Substitutions in a minibinder against a DUF4240 protein

The target was a DUF4240 domain-containing protein from Thermoactinomycetaceae, possibly a single domain of it. Its site was mostly helical, mixing hydrophobic side chains with many acidic ones, and the binder was a helical miniprotein of 92 residues.

Target sequence: MLAEWLITEYEQNGHLAAEGEVYLPVSAIHEFVKDCVDLNIAIIGLDYVLKQDENFYIRLNSLDCSEILASFTDWNSLVEYCNHIVLSNIEGEQTSENMEYFIPIMIEEFNWRISHLL

Starting binder: MSEESEERRKIIKAMAKELKEYQDQLQKIEEENPEDLEENPEVQEILEKILEAYIRMYVYWAKINGDGPEPAELLAKLSPDVLFQYYLLPPN

Predicted structure:
């Protein structure tokens, strides 16, 4: 809910892919992560996208925290851990490759809590 | 990022901060007295405030996008009894 809305605030210079997935500009990635921290949203995955000659090439599974989510019993700890890893990953990718877009995978506390009951 | 976008994000962040305060209160009660949560009227009141905070943020988002999903549908899925079960059962 908040995650979907937050994406719409950043999509101005992004790209809407065929399946409705939004590619966000990497120039905004730090501001985006700060907003997630302020909104108590966990970023559990990132994929980076390279644009070449009007084609998009997705580097899948660049970051994926989904396997460790069940090990947390506290939402604040989960958010802090996942977003810390995200920031470390961003620094590594900025020094190694030129990517134009990113695709965040996010969860909110409500989604995390109901996921094990559904 | 536009000045209007910054203002919208600031407003939602204030609502999210209020929500987090209620979530923190619930967690504190859970830590202090985990055995009687079902019968604790303070827990019920906090769960209702958490639900109201989610609805407020969703309604605000719907207003600024001009696309208003029904708050009643959220209330049907997020009743205080349902939230009690979700908040007291940690993820597996």
């Amino acid at each position: 809910m908040l995650a979907e809305w937050l994406i719409t605030e950043y999509e101005q210079n992004g790209h809407l892919a065929a399946e409705g997935e939004v590619y966000l500009p990497v120039s905004a990635i730090h501001e985006f992560v700060k907003d997630c921290v302020d909104l108590n949203i966990a970023i559990i995955g990132l994929d980076y996208v390279l644009k070449q000659d009007e084609n998009f090439y997705i580097r899948l599974n660049s970051l994926d925290c989904s396997e460790i989510l069940a090990s947390f019993t506290d939402w604040n700890s989960l958010v802090e851990y996942c977003n810390h890893i995200v920031l470390s990953n961003i620094e590594g990718e900025q020094t190694s490759e030129n990517m134009e877009y990113f695709i965040p995978i996010m969860i909110e506390e409500f989604n995390w809590r109901i996921s094990h009951l559904l | 990022m536009s000045e209007e976008s910054e203002e919208r994000r600031k407003i939602i962040k204030a609502m999210a901060k209020e929500l987090k305060e209620y979530q923190d209160q619930l967690q504190k009660i859970e830590e202090e007295n985990p055995e009687d949560l079902e019968e604790n009227p303070e827990v019920q009141e906090i769960l209702e405030k958490i639900l109201e905070a989610y609805i407020r943020m969703y309604v605000y988002w719907a207003k600024i996008n001009g696309d208003g999903p029904e708050p009643a549908e959220l209330l049907a899925k997020l009743s205080p009894d349902v939230l009690f079960q979700y908040y007291l059962l940690p993820p597996n």

All structures and binding effects here came from a prediction model, so they are plausible guesses rather than measurements. A script chose the substitutions, and each candidate was made from and compared with the template, meaning the best design up to that point.

(1) The first candidate combined Ala16→Val, Lys20→Gly and Tyr58→Arg. Ala16 had rested against target Leu39, Lys20 had grazed target Asn40 and Asn76, and Tyr58 had lain against target Met1. Predicted affinity fell sharply, and the model could not place the binder reliably. Valine and glycine both suit helices less well than the residues they replaced, but the three effects could not be separated.

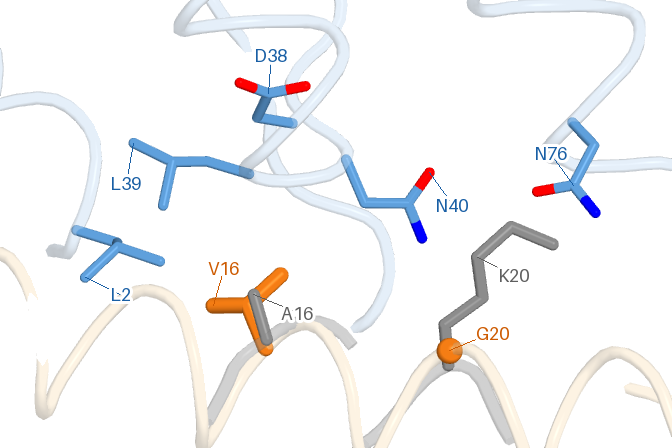
Ala16→Val and Lys20→Gly near target Leu39, Asn40 and Asn76, with old side chains in gray, new ones in orange and target residues in blue. These views use one predicted model apiece and draw its polar contacts as dashes; the description keeps to bonds found in a majority of the models.

(2) Ala16→Met came with Tyr54→Asn and Leu83→Ile. Ala16 had touched target Leu39, while Tyr54 had leaned on target Phe110 and Leu83 had just brushed it. The predicted effect was strongly negative, with no dependable binding geometry. Crowding at position 16 or loss of the ring beside Phe110 could have been responsible.

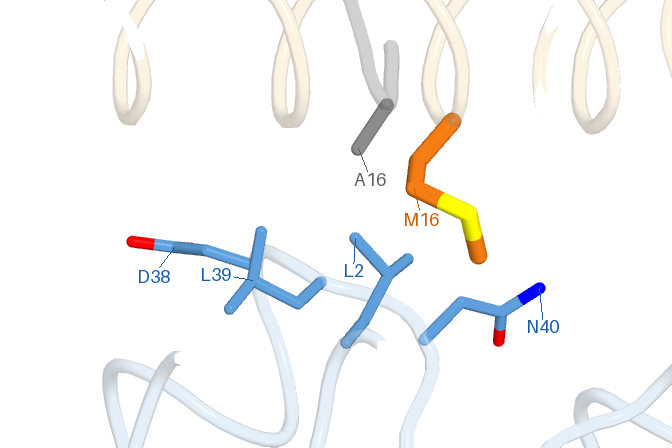
Ala16→Met beside target Leu2, Asp38, Leu39 and Asn40.

(3) Ala16→Gly, Tyr58→His and Ile64→Leu changed residues that had contacted target Leu39, Met1 and Trp5, respectively. Predicted affinity dropped steeply and the placement became uncertain. Glycine removed a methyl group and histidine offered a smaller, more polar ring, so weaker hydrophobic packing was one possible cause.

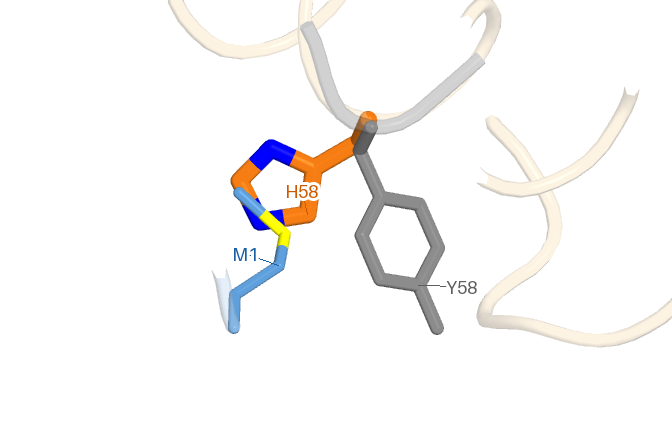
Tyr58→His near target Met1, with the variant laid onto the template's pose.

(4) This candidate carried Arg8→Leu, Trp61→Met and Ile64→Met. Arg8 had formed a salt bridge with target Glu9, and the other two had pressed against target Trp5. The result was a large fall in predicted affinity, without a trustworthy complex. Giving up a charge pair while making two neighbors of Trp5 more flexible may have loosened that end of the interface.

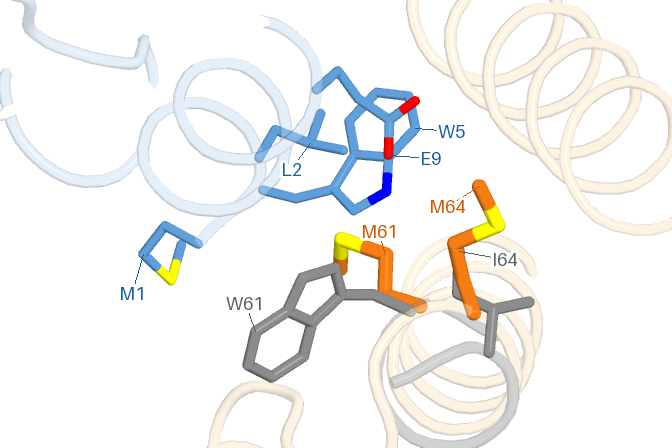
Trp61→Met and Ile64→Met near target Met1, Leu2, Trp5 and Glu9.

(5) Trp61→Leu alone replaced a ring that had sat against target Trp5. Predicted affinity fell. Leu61 touched target Met1, Leu2 and Trp5, but binder Met1 lost target Glu9 and Tyr10, and binder Pro91 lost target Trp112. Leucine kept the hydrophobic character, so the broad indole probably supplied a better shape.

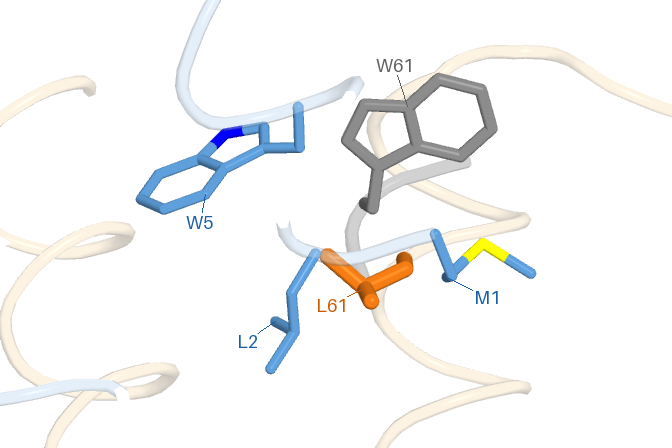
Trp61→Leu beside target Met1, Leu2 and Trp5.

(6) Lys77→Leu altered a third-helix residue with no consistent target contact. Predicted affinity was essentially unchanged, and the template was kept. Leu77 only skimmed target Phe110, apparently too lightly to help. Elsewhere, binder Glu6 came near the like-charged target Glu31, and binder Pro91 left target Trp112.

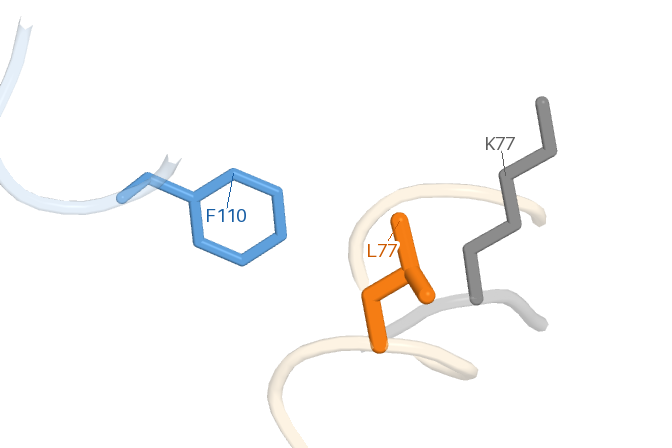
Lys77→Leu near target Phe110.

(7) Ser5→Gly removed a first-helix side chain that had hydrogen-bonded to target Glu9. The predicted effect was negative and large, and no convincing docked arrangement remained. Glycine lacks the hydroxyl and makes a helix more flexible, either of which could have mattered on this template.

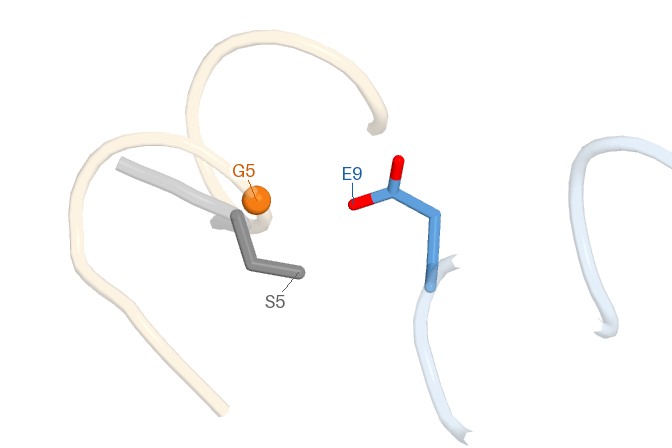
Ser5→Gly next to target Glu9.

(8) Arg8→Asn, Tyr54→Met and Leu89→Gly were made together. Arg8 had paired with target Glu9, Tyr54 had touched target Phe110, and Leu89, in the tail, had no regular partner on the target. Predicted affinity fell heavily, leaving the binder's position unresolved. A charge and an aromatic ring were gone and the tail was presumably floppier, but no single cause stood out.

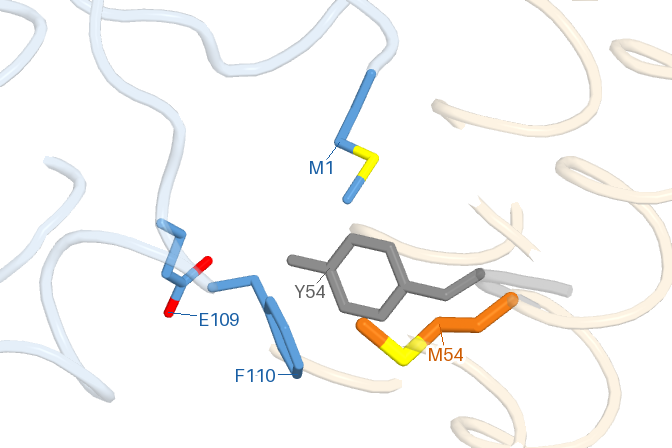
Tyr54→Met near target Met1, Glu109 and Phe110.

(9) Arg9→Trp replaced a residue that had lain along target Trp5, hydrogen-bonded to target Tyr10 and formed salt bridges with target Glu31 and Asp35. A steep fall in predicted affinity followed, with no credible placement. A bulky neutral ring cannot pair with carboxylates, which suggested that this acidic patch needed a positive charge.

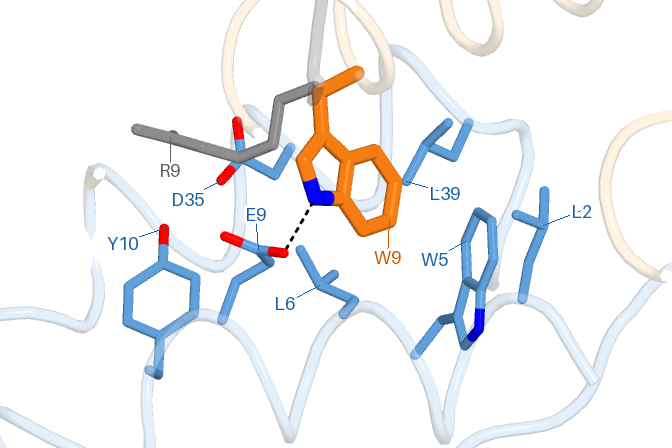
Arg9→Trp among target Trp5, Glu9, Tyr10 and Asp35.

(10) Tyr54→Phe removed just the hydroxyl from a ring adjoining target Phe110. The predicted effect was negative. Phe54 still touched Phe110, but binder Tyr87 lost target Glu109 and binder Pro91 lost target Trp112. The hydroxyl had no identified hydrogen bond to the target, so the contacts did not readily explain its value.

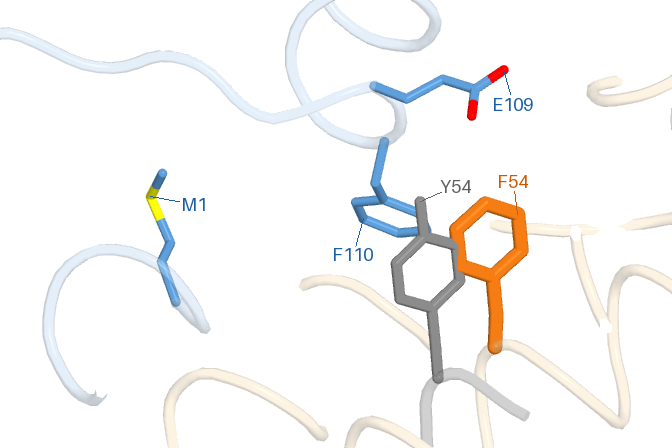
Tyr54→Phe near target Met1, Glu109 and Phe110.

(11) Arg9→Lys was combined with Tyr58→Phe and Tyr86→Met. Arg9 had engaged target Trp5, Tyr10, Glu31 and Asp35, Tyr58 had touched target Met1, and Tyr86 had covered target Ile114 and Leu117. Predicted affinity rose, and this became the template. Lys9 preserved both salt bridges, Phe58 had no persistent target contact, and Met86 settled against target Phe110 and Arg113. Binder Glu70 gained a hydrogen bond to the backbone of target Met1, and binder Trp61 reached target Leu2 as binder Met57 left it. Keeping the charge while repacking nearby probably helped, though no one substitution could be credited.

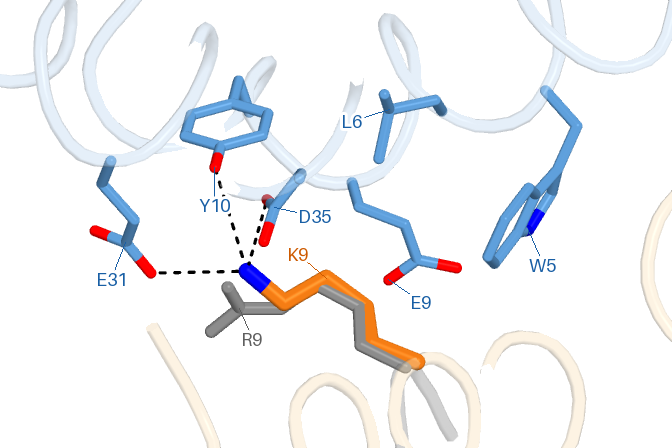
Arg9→Lys among target Trp5, Tyr10, Glu31 and Asp35.

(12) Glu70→Lys reversed the charge of a residue that had hydrogen-bonded to the backbone of target Met1 while lying near the like-charged target Glu4. Predicted affinity went down. Lys70 found no lasting partner on the target. The backbone bond was apparently worth more than relief from the repulsion.

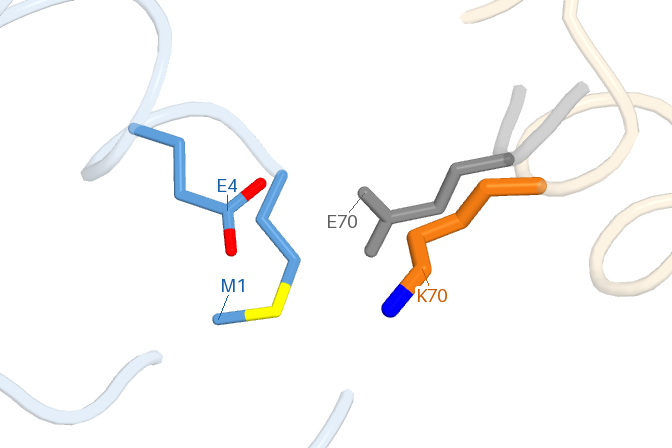
Glu70→Lys near target Met1 and Glu4.

(13) Arg8→Asn, Tyr54→Met and Trp61→Leu came next. Arg8 had bridged to target Glu9, Tyr54 had met target Phe110, and Trp61 had spanned target Met1, Leu2 and Trp5. The predicted effect was negative. Asn8 lost touch with the target, Met54 stayed on Phe110, and Leu61 kept only Leu2 and Trp5. Binder Met1 came away from target Glu9 and Tyr10, as in candidate 5, hinting that Leu61 contributed.

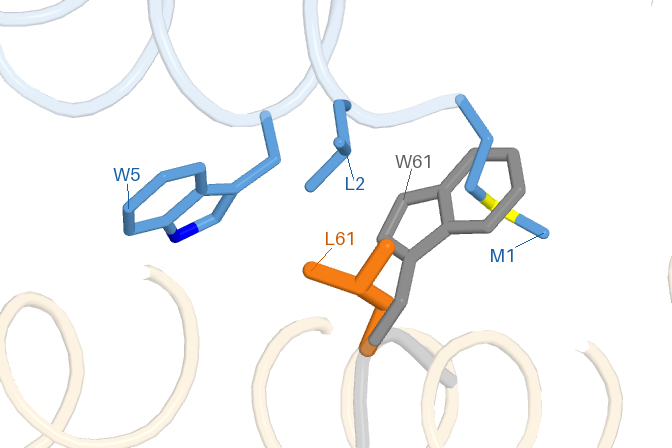
Trp61→Leu against target Met1, Leu2 and Trp5.

(14) Binder Met1→Leu was joined by Ala16→Leu and Gln85→Arg. The old residues had touched target Glu9 and Tyr10, target Leu39, and target Leu117, respectively. Predicted affinity fell by a wide margin. Leu1 kept only Glu9, while Leu16 and Arg85 retained their partners. Salt bridges disappeared between binder Lys9 and target Glu31, and between binder Lys13 and target Asp35. The larger Leu16 may have displaced the first helix, although it was not tested alone.

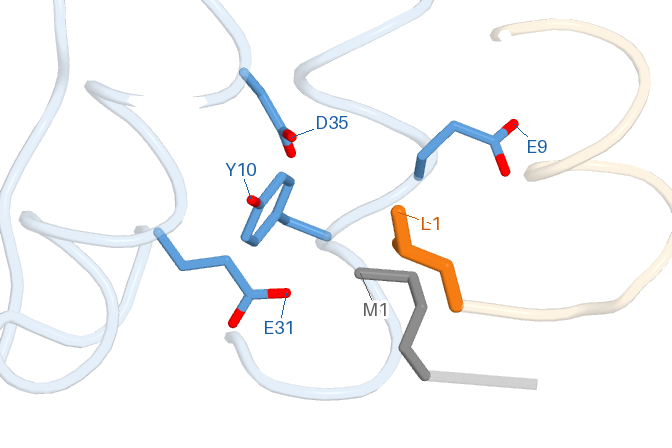
Binder Met1→Leu near target Glu9, Tyr10, Glu31 and Asp35.

(15) Glu70→Arg changed the glutamate that had bonded to the backbone of target Met1, close to target Glu4. Predicted affinity declined. Arg70 did form a salt bridge with Glu4, but the backbone bond vanished and binder Trp61 lost target Leu2. The new charge pair seemingly could not replace a hydrogen-bond acceptor at the target's N-terminus.

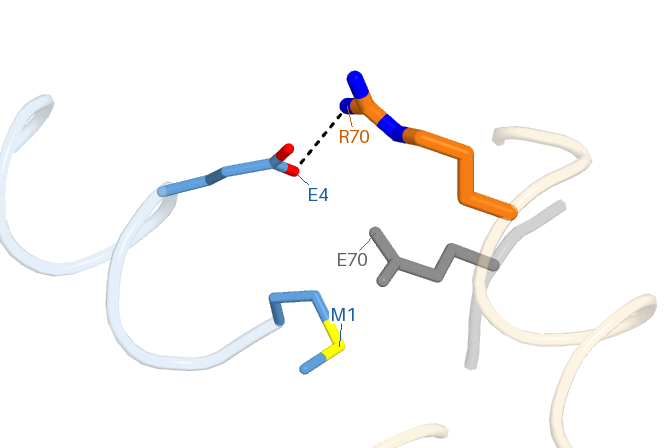
Glu70→Arg near target Met1 and Glu4.

(16) Leu74→Asn put a polar side chain where leucine had touched target Phe110. The predicted effect was positive, and this candidate became the template. Asn74 remained against Phe110, binder Lys77 joined it there, and binder Gln27 gained a hydrogen bond to target Asn76. The less bulky residue may have let its neighbors settle closer, since it made no new polar bond to the target itself.

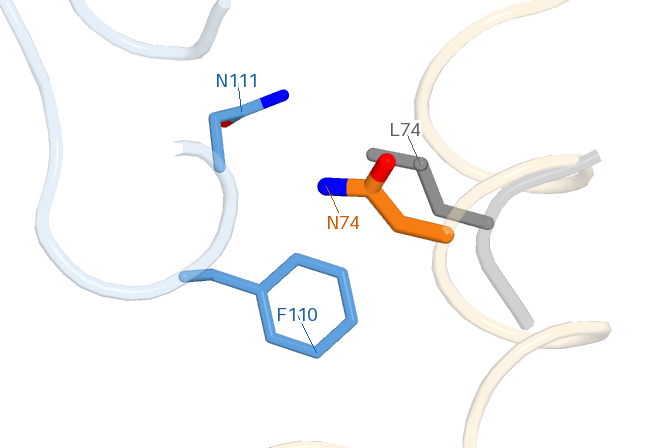
Leu74→Asn beside target Phe110 and Asn111.

(17) Glu70→Lys was tried on the new template, where Glu70 had both nestled against target Met1 and bonded to its backbone, still near target Glu4. Predicted affinity fell sharply. Lys70 made no sustained target contact, binder Trp61 lost target Leu2, and binder Phe58 and Lys77 both lost target Phe110. Glu70 thus appeared to help hold the surrounding packing in place.

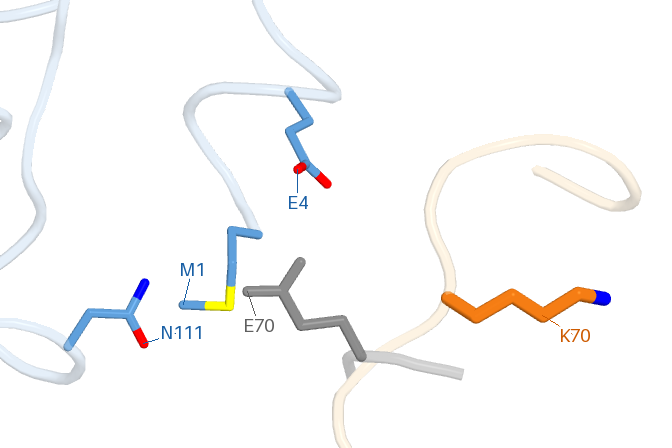
Glu70→Lys near target Met1, Glu4 and Asn111.

(18) Ser5→Gly accompanied Tyr60→Phe and Gln85→Arg. Ser5 had hydrogen-bonded to target Glu9, Tyr60 had no stable target contact, and Gln85 had touched target Leu117. Predicted affinity fell. Gly5 only grazed target Trp5 and Glu9, Phe60 stayed out of contact, and Arg85 remained on Leu117. Binder Arg8 lost its salt bridge to Glu9, and binder Lys9 and Gln27 lost hydrogen bonds to target Tyr10 and Asn76. Together with candidate 7, this pointed toward Gly5, though the other substitutions may have contributed.

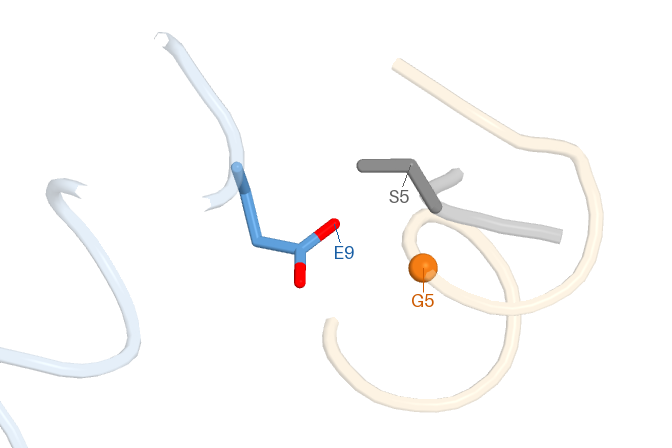
Ser5→Gly beside target Glu9.

The best design overall was candidate 16, carrying Arg9→Lys, Tyr58→Phe, Leu74→Asn and Tyr86→Met. Its predicted affinity was far above that of the start, and its interface was modelled with confidence.

Final binder: MSEESEERKKIIKAMAKELKEYQDQLQKIEEENPEDLEENPEVQEILEKILEAYIRMFVYWAKINGDGPEPAENLAKLSPDVLFQMYLLPPN

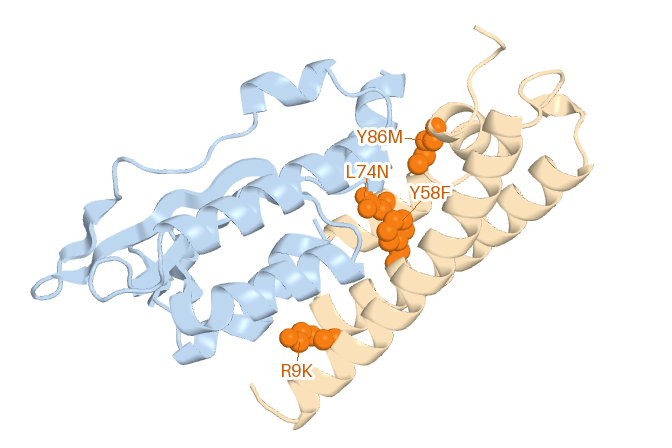
The whole final complex, with the target in pale blue, the binder in pale orange and side chains that differ from the start as orange spheres.

For this target, the predictions favored a first helix that answered the acidic surface: binder Ser5 and Arg8 at target Glu9, binder Lys9 at target Glu31 and Asp35, and binder Lys13 at target Asp35 and Asp38. Glycine at position 5 and tryptophan at position 9 were disfavored. Alanine looked safest at position 16, facing target Leu39, although its replacements were only tested alongside other changes.

At the target's N-terminus, the predictions favored hydrophobic cover from binder Ile12, Trp61 and Ile64, with tryptophan preferred to leucine at position 61. They also favored binder Glu70 bonding to the backbone of target Met1. Lysine and arginine were best avoided there, despite the nearby target Glu4.

Around target Phe110, the favored arrangement was binder Tyr54, Phe58, Asn74, Lys77, Leu78 and Met86, with Met86 extending to target Arg113, Ile114 and Leu117. More hydrophobicity was not automatically better in this patch: the predictions preferred tyrosine to phenylalanine at position 54 and asparagine to leucine at position 74.